The target was an ESAT-6-like protein from Microbacteriaceae.

Target sequence: MPMFHVDSDAVSTASAQAQQSIARIQSEVTALHAQLTNLQSSWSGSAATAFQAVVSEWRSTAARVDENLNSINHALSLAAQHYMDIELATARMFRG

Starting minibinder sequence: SSDSLLDLNSPAARASRRRAREIRDSAVRTARDMRARGRSDDEIVIFLLEQIRVLIGMLARGGFSREDIRLMYDLLRLIGELA

Folding the sequences together gives this model.
């Protein structure tokens, strides 16, 4: 079977798009945290206490998600490299 | 190829977004009802913050999407209008 040159370009493009989506999500997580903090300053007493609980839970949840997104980002880089290596090896096998 | 390798359009991701939208819609209706019944702004804000905590819990279990964050912004915007 002939080599799939378009497949290597397609995998590289898809990996880059996924990494861009990860970066946008991470940016939006940071922006949401800022908005919570900004609104918190407008409240006192029990409402301010409720804000602090939300800020604390958001910070914890966001940190775990960020770790997962970083792991996915790393896996995407490795997968793109391995696919490229396999395609090159396959091309050498059929050139002759 | 898809828009993202996070599979933001999977059946599970779509189901999670539908549940989150339902929570946002119900919270908006309840906050409006509380206001009509003369509940204080503090009581309404605390209620809306509790709904945001529910959404945070759902996101923690189901992964992240930009729509899920937008739904939390909708509730924060209502809180900002009370300030």

All structures and binding effects described here were computed, and none was measured.

The first mutant combined Leu5Trp and Ile46Gln. Its status: predicted affinity greatly diminished versus the starting design. Binder position 5, in a loop, made no lasting target contact with either side chain. In helix 2, Ile46 had rested against the target's Ser46 and Ala47, whereas glutamine reached only Ser46. Losing a nonpolar contact with the alanine may have hurt, although the tryptophan's share could not be separated.

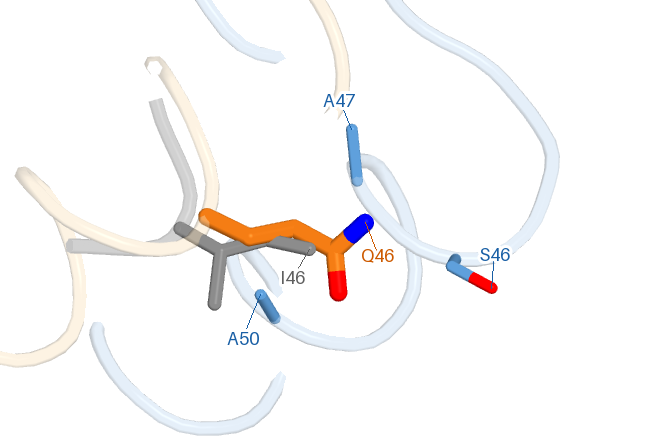
Ile46Gln beside target Ser46, Ala47 and Ala50, with the old side chain gray, the new one orange and target residues blue. Each close-up shows one of several predicted models, with close polar atoms joined by dashes; the description keeps to bonds found in a majority of the models.

With Asp3Leu, Leu76Phe and Leu82Lys in place, predicted binding fell sharply. The mutant could not be placed reliably on the target, so only the old contacts offered clues. Asp3 had no stable partner, but in helix 3 Leu76 had nestled among target Leu32, Gln35, Leu36 and Leu39, and Leu82 had met target Trp43. A rigid ring and a positive charge could each have disturbed these largely hydrophobic contacts.

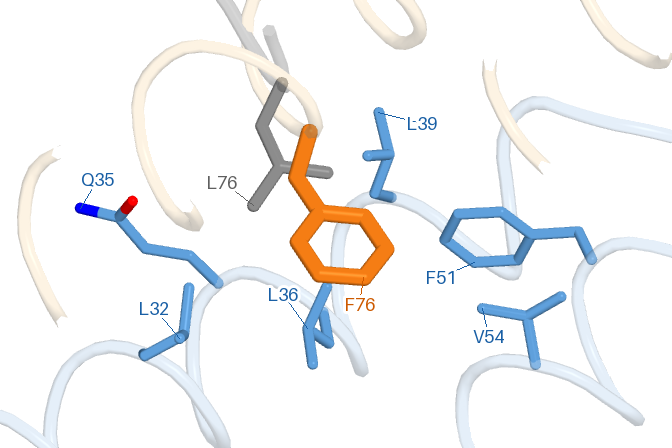
Leu76Phe with target Leu32, Gln35, Leu36, Leu39, Phe51 and Val54.

Ala60Leu, Tyr73Trp and Leu76Asn on the target: probable severe impairment. Again, no dependable complex emerged. The binder's Ala60 had only grazed target Thr61 and Arg64, while Tyr73 had lain against target Leu32 and Gln35 and hydrogen-bonded to the Leu32 backbone. Tryptophan removed that hydroxyl, and asparagine put a polar amide where leucine had faced target leucines. Either was a plausible cause.

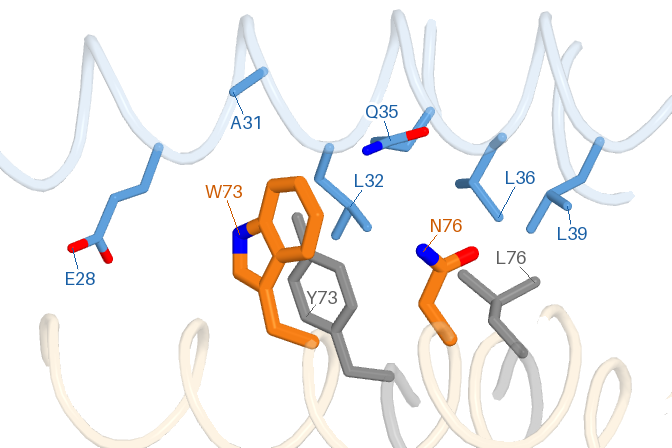
Tyr73Trp and Leu76Asn near target Glu28, Ala31, Leu32, Gln35, Leu36 and Leu39.

The status of Phe64Tyr, Ile69Val and Leu82Val was a predicted affinity far below that of the best design so far, still the starting sequence. In the binder's loop before helix 3, Tyr64 kept phenylalanine's contact with target Val65 but exchanged Ile25 for Asn68, to which it hydrogen-bonded. Val69 retained target Glu28 and added Leu32, and Val82 stayed on target Trp43. Elsewhere, binder Arg53 no longer lay closely against target Glu57. These modest shifts did not readily explain so large a loss.

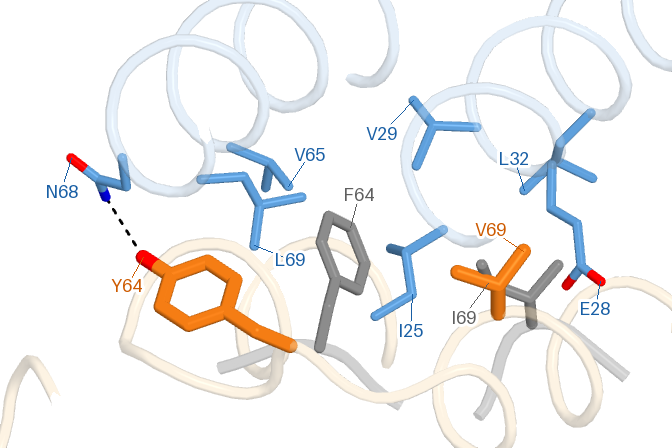
Phe64Tyr and Ile69Val among target Ile25, Glu28, Val29, Leu32, Val65, Asn68 and Leu69.

With Leu5Phe and Leu76Phe, modelled binding dropped. Binder position 5 still had no consistent partner. Phe76 remained against target Leu32, Leu36 and Leu39 but lost Gln35, and binder Arg66 moved against the like-charged target Arg24. The site could evidently accommodate a ring, though perhaps less comfortably than a flexible leucine.

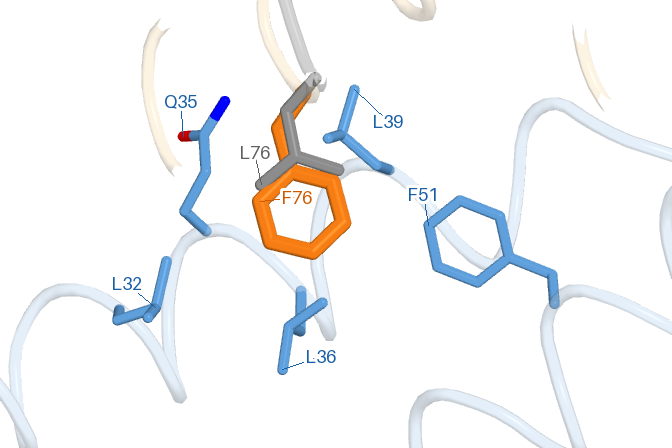
Leu76Phe facing target Leu32, Gln35, Leu36, Leu39 and Phe51.

Arg53Ile with Leu76Ala was a probable major impairment, and the binding arrangement became uncertain. In helix 2, Arg53 had lain along target Val54 and Glu57 and formed a salt bridge with the latter, which isoleucine could not do. Alanine at binder position 76 would also have left much of the space among the target's leucines empty. The pair could not show which loss mattered more.

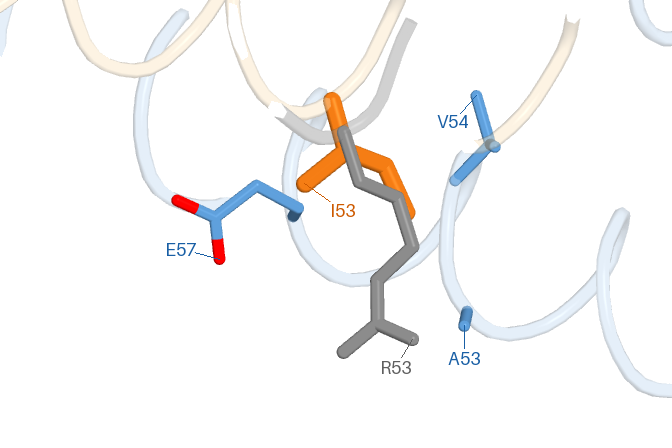
Arg53Ile next to target Ala53, Val54 and Glu57.

Status of Arg53Tyr, Tyr73Trp and Leu76Phe: computed affinity much diminished versus the best design so far. No trustworthy structure of the complex was obtained. The mutations removed the charge that had paired with target Glu57 and the hydroxyl that had bonded to the backbone of target Leu32. They also set two enlarged side chains a helical turn apart, both where the binder had touched Leu32, so crowding was one possible explanation.

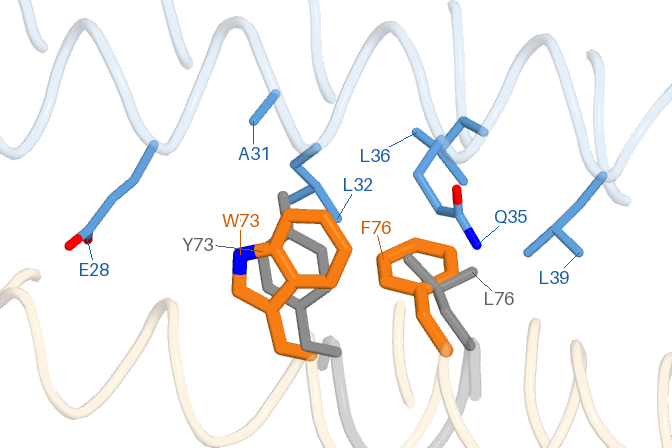
Tyr73Trp and Leu76Phe alongside target Glu28, Ala31, Leu32, Gln35, Leu36 and Leu39.

With Leu8Glu, Arg66Ala and Tyr73Arg in place, predicted binding rose. Binder Arg66 had formed a salt bridge with target Glu28, but at the price of sitting near the positive target Arg24. Alanine removed that like-charge pairing and tucked against Arg24 and Ile25. Glu28 instead paired with the new Arg73 and with the binder's existing Arg70. Arg73 also stretched along target Ala31, Leu32 and Gln35, making hydrogen bonds with Gln35, including one involving backbone. Position 8 showed no persistent contact before or after. The gain plausibly came from better placement of positive charge, though no mutation was tested alone. All three were carried forward in the new best design so far.

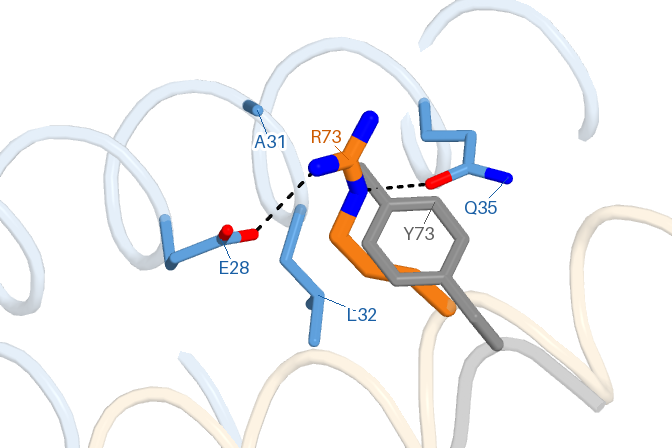
Tyr73Arg with target Glu28, Ala31, Leu32 and Gln35.

Asp41Thr and Ile69Met on the target: probable heavy impairment. Binder Thr41 touched target Trp43 as aspartate had. Ile69, in helix 3, had by now settled against target Glu28, Leu32 and Trp58, and methionine traded Leu32 for Val29. Binder Ala66 also lost target Ile25, and binder Met72 lost target Trp58. The longer, unbranched side chain may have unsettled the packing of its neighbours.

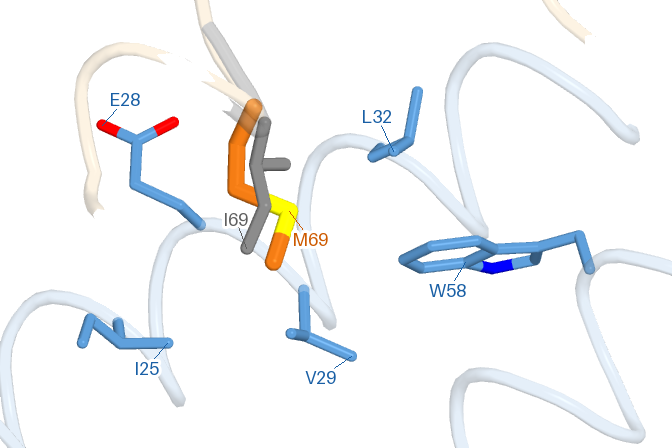
Ile69Met amid target Ile25, Glu28, Val29, Leu32 and Trp58.

For Ala60Asn with Arg73Lys, predicted affinity diminished relative to the best design so far. Binder Asn60 gained a hydrogen bond and closer contact with target Thr61, while binder Arg53 slipped off target Ala53. Lys73 kept the salt bridge to target Glu28 and the backbone hydrogen bond with Gln35, but lost the other hydrogen bond and the close fit against Gln35. This suggested that arginine's broad guanidinium group offered more than charge, although Asn60 might also have carried a cost.

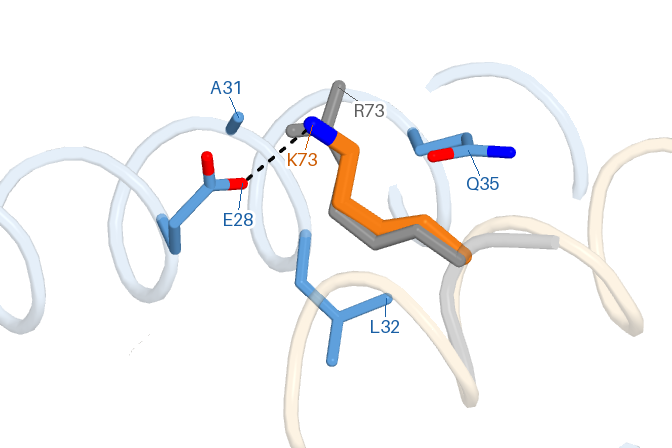
Arg73Lys near target Glu28, Ala31, Leu32 and Gln35.

With Leu5Ile, Val45Ile and Leu82Glu, expected binding fell. In the best design so far, binder Leu5 had come to rest on target Ile22 and Ile25. Isoleucine shifted to target Asn68 and Ile72, and neighbouring Leu6 picked up target Ala18 and Ile72. Binder Ile45 preserved valine's contact with target Trp43, but Glu82 lost leucine's. A carboxylate is a poor substitute for a hydrocarbon beside tryptophan, though the rearranged loop could equally have contributed.

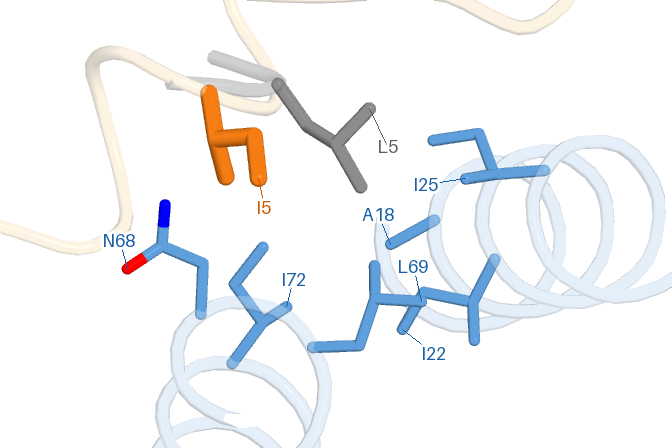
Leu5Ile with target Ala18, Ile22, Ile25, Asn68, Leu69 and Ile72.

Leu49Ile, Ala66Pro and Gly80Val together were a probable severe impairment, leaving the binder without a well-defined position on the target. Binder Leu49 had contacted target Ala50, Phe51 and Val54, Ala66 had contacted target Arg24 and Ile25, and Gly80 had just brushed target Leu39. Proline restricts the backbone, and valine adds bulk where glycine had no side chain, so either might have disturbed the seating of helix 3. The altered branching at position 49 could not be judged separately.

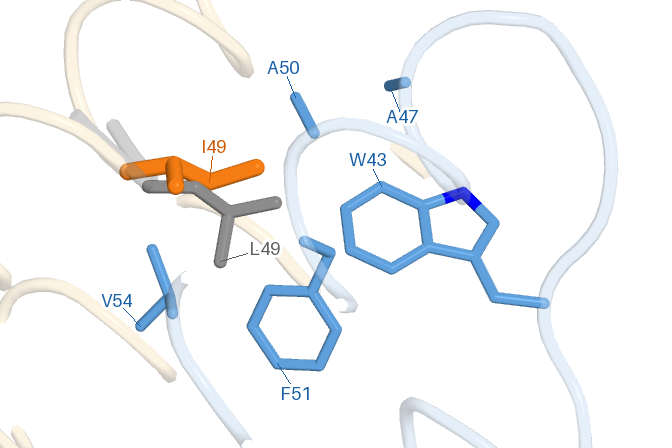
Leu49Ile beside target Trp43, Ala47, Ala50, Phe51 and Val54.

Status of Ser2Ile and Ile79Val: predicted affinity improved over the best design so far. Near the binder's N-terminus, Ser2 had only skimmed target Ile72, whereas isoleucine lay against target Leu76 and Ala79. Binder Leu6 also gained contact with Ile72. In helix 3, Val79 kept the contact that isoleucine had been making with target Trp43. A new hydrophobic foothold for the terminal loop seemed the likelier explanation, but the valine's effect was not isolated. Both mutations were carried forward.

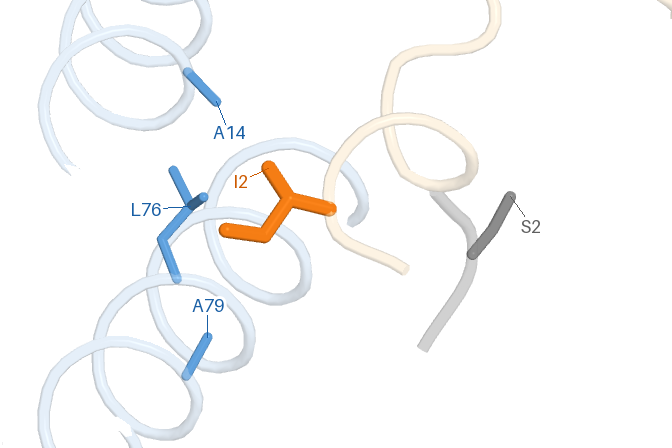
Ser2Ile near target Ala14, Leu76 and Ala79, with the old binder laid onto the new pose.

With Ala36Arg and Phe64Ile in place, modelled binding stayed about level, and neither was adopted. Binder position 36, in helix 1, had no regular target contact as either residue. Ile64 kept phenylalanine's contacts with target Ile25 and Val65 and gave up Asn68. An aliphatic side chain apparently covered this hydrophobic patch about as well as a ring.

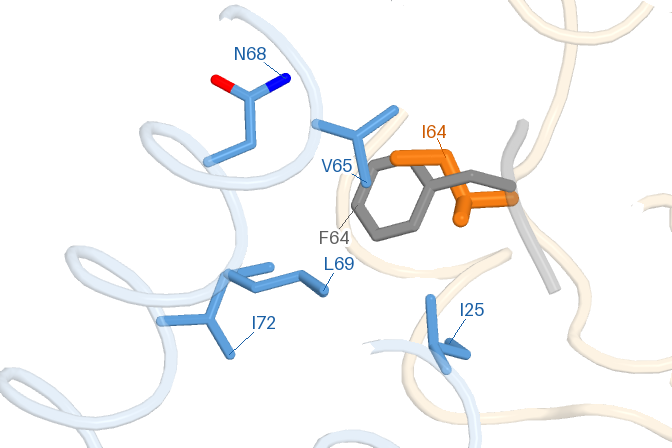
Phe64Ile among target Ile25, Val65, Asn68, Leu69 and Ile72.

Leu59Met and Leu76Gln on the target: probable large impairment. The modelled complex was too uncertain to supply new contacts. Binder Leu59 had lain against target Trp58 and Thr61, and binder Leu76 against target Leu32, Gln35 and Leu36. Methionine preserved hydrophobic character, while glutamine brought a polar group to the leucine patch. That made position 76 the stronger suspect, consistent with the earlier mutants there.

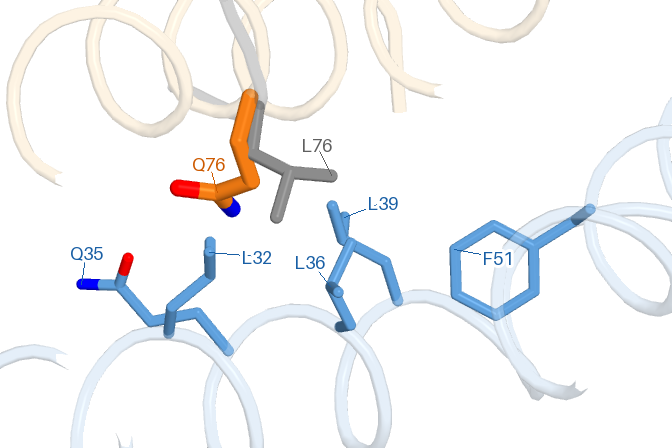
Leu76Gln facing target Leu32, Gln35, Leu36, Leu39 and Phe51.

The status of Leu49Asn, Arg70Ile and Arg77Gly was a lower predicted affinity than that of the best design so far. Binder Asn49 retained leucine's contacts with target Ala50, Phe51 and Val54. Ile70 still touched target Glu28 but could not form arginine's salt bridge. Position 77 remained at the fringe of target Gln35, and binder Leu6 gained target Ile22. The missing charge pair was a reasonable suspect, as was a helix-weakening glycine.

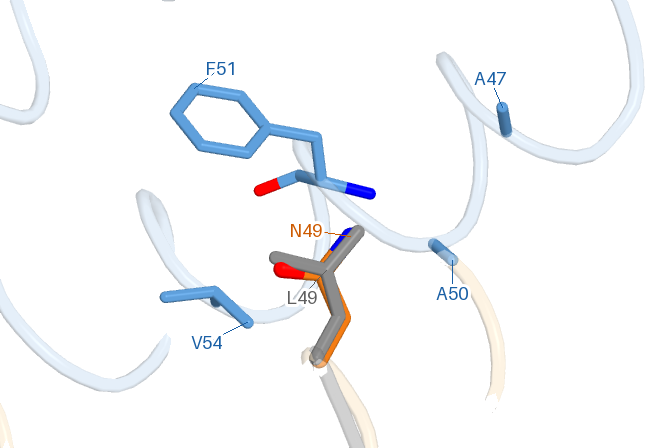
Leu49Asn with target Ala47, Ala50, Phe51 and Val54.

With Ile46Leu and Phe64Tyr, predicted binding was essentially unchanged, so the best design so far was kept. Binder Leu46 held target Ala47 but released Ser46, which hydrogen-bonded to binder Asp42 instead. Tyr64 again kept target Val65, lost Ile25 and hydrogen-bonded to Asn68. Binder Leu49 gained target Trp43 and Leu59 gained Val65, while Leu6 lost Ile72. The exchanges seemed to cancel, which hinted that the earlier Phe64Tyr mutant had suffered from its valines at 69 or 82, although the parent sequence differed.

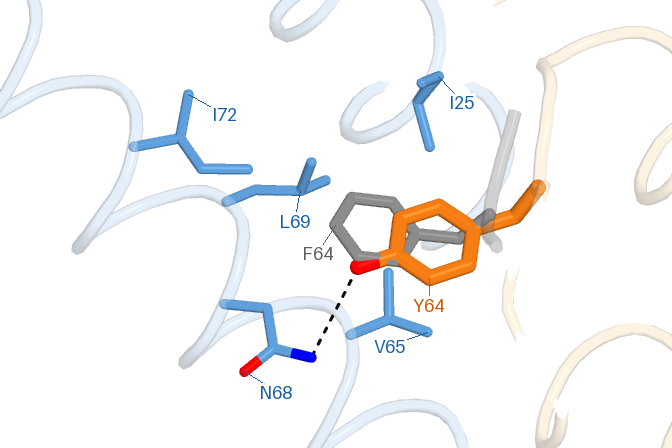
Phe64Tyr next to target Ile25, Val65, Asn68, Leu69 and Ile72.

Leu49Ser and Arg53Phe on the target: a probable wash, and neither was retained. Binder Ser49 touched only target Ala50, giving up Phe51 and Val54. Phe53 covered target Ala53, Val54 and Glu57 as arginine had, without the salt bridge. Meanwhile, binder Asp42 reached target Ala47, Leu76 reached Phe51 and Val79 reached Leu39, perhaps in compensation. Neither Leu49 nor the salt bridge therefore appeared indispensable, which cast more suspicion on the accompanying mutations in earlier mutants at these positions.

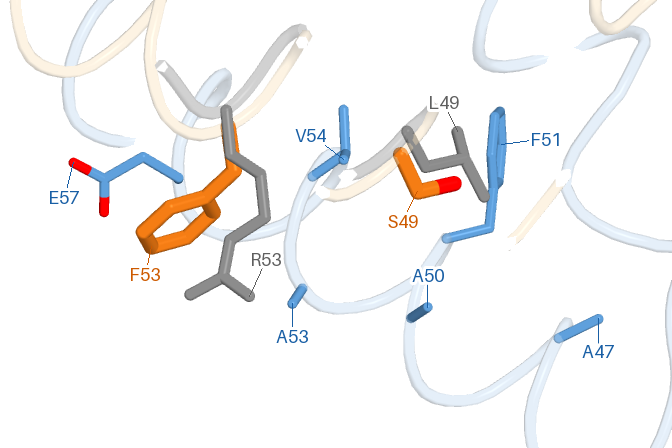
Arg53Phe and Leu49Ser near target Ala47, Ala50, Phe51, Ala53, Val54 and Glu57.

The best design overall carried Ser2Ile, Leu8Glu, Arg66Ala, Tyr73Arg and Ile79Val. It was predicted to bind far better than the starting design, with a confidently modelled interface. In that model, binder Glu8 hydrogen-bonded to target Ser21 and binder Leu5 lay against target Ala75, so the N-terminal loop's contacts had varied between models.

Final sequence: SIDSLLDENSPAARASRRRAREIRDSAVRTARDMRARGRSDDEIVIFLLEQIRVLIGMLARGGFSAEDIRLMRDLLRLVGELA

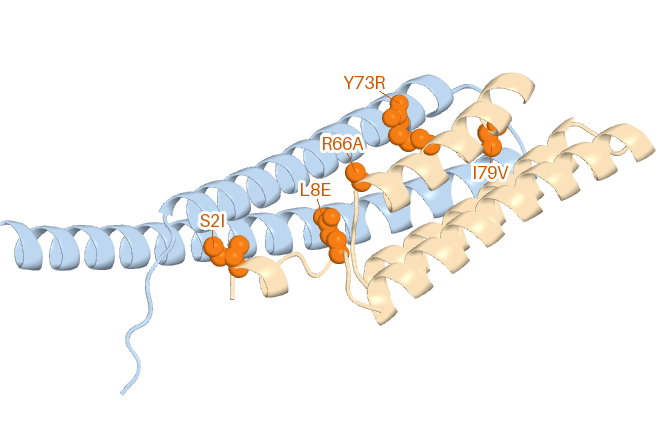
The whole final complex, with the target pale blue, the binder pale orange and side chains that differ from the start as orange spheres.

Taken together, the predictions favored medium-sized aliphatic side chains on helix 3 against the target's Leu32, Leu36 and Trp58. Binder Leu76 and Ile69 looked the least replaceable: every mutant altering either fared worse, though always with other mutations present. Beside this core, the predictions favored Arg70 and Arg73 facing target Glu28, with Arg73 also bonding to Gln35, and a small, uncharged Ala66 next to target Arg24. They also favored a hydrophobic residue at binder position 2, reaching target Leu76 and Ala79.

Binder Ile56, Leu59 and Met72 helped cover target Trp58, and Val45, Val79 and Ala83 met target Trp43. There was more latitude at binder position 64, which accepted phenylalanine, isoleucine or tyrosine, and at 46, which accepted leucine. Positions 49 and 53 tolerated serine and phenylalanine as a pair. On the same grouped evidence, the predictions argued against polar, tiny or aromatic residues at 76, valine or methionine at 69, tryptophan or lysine at 73, charge at 82, and a positive side chain close to the target's Arg24.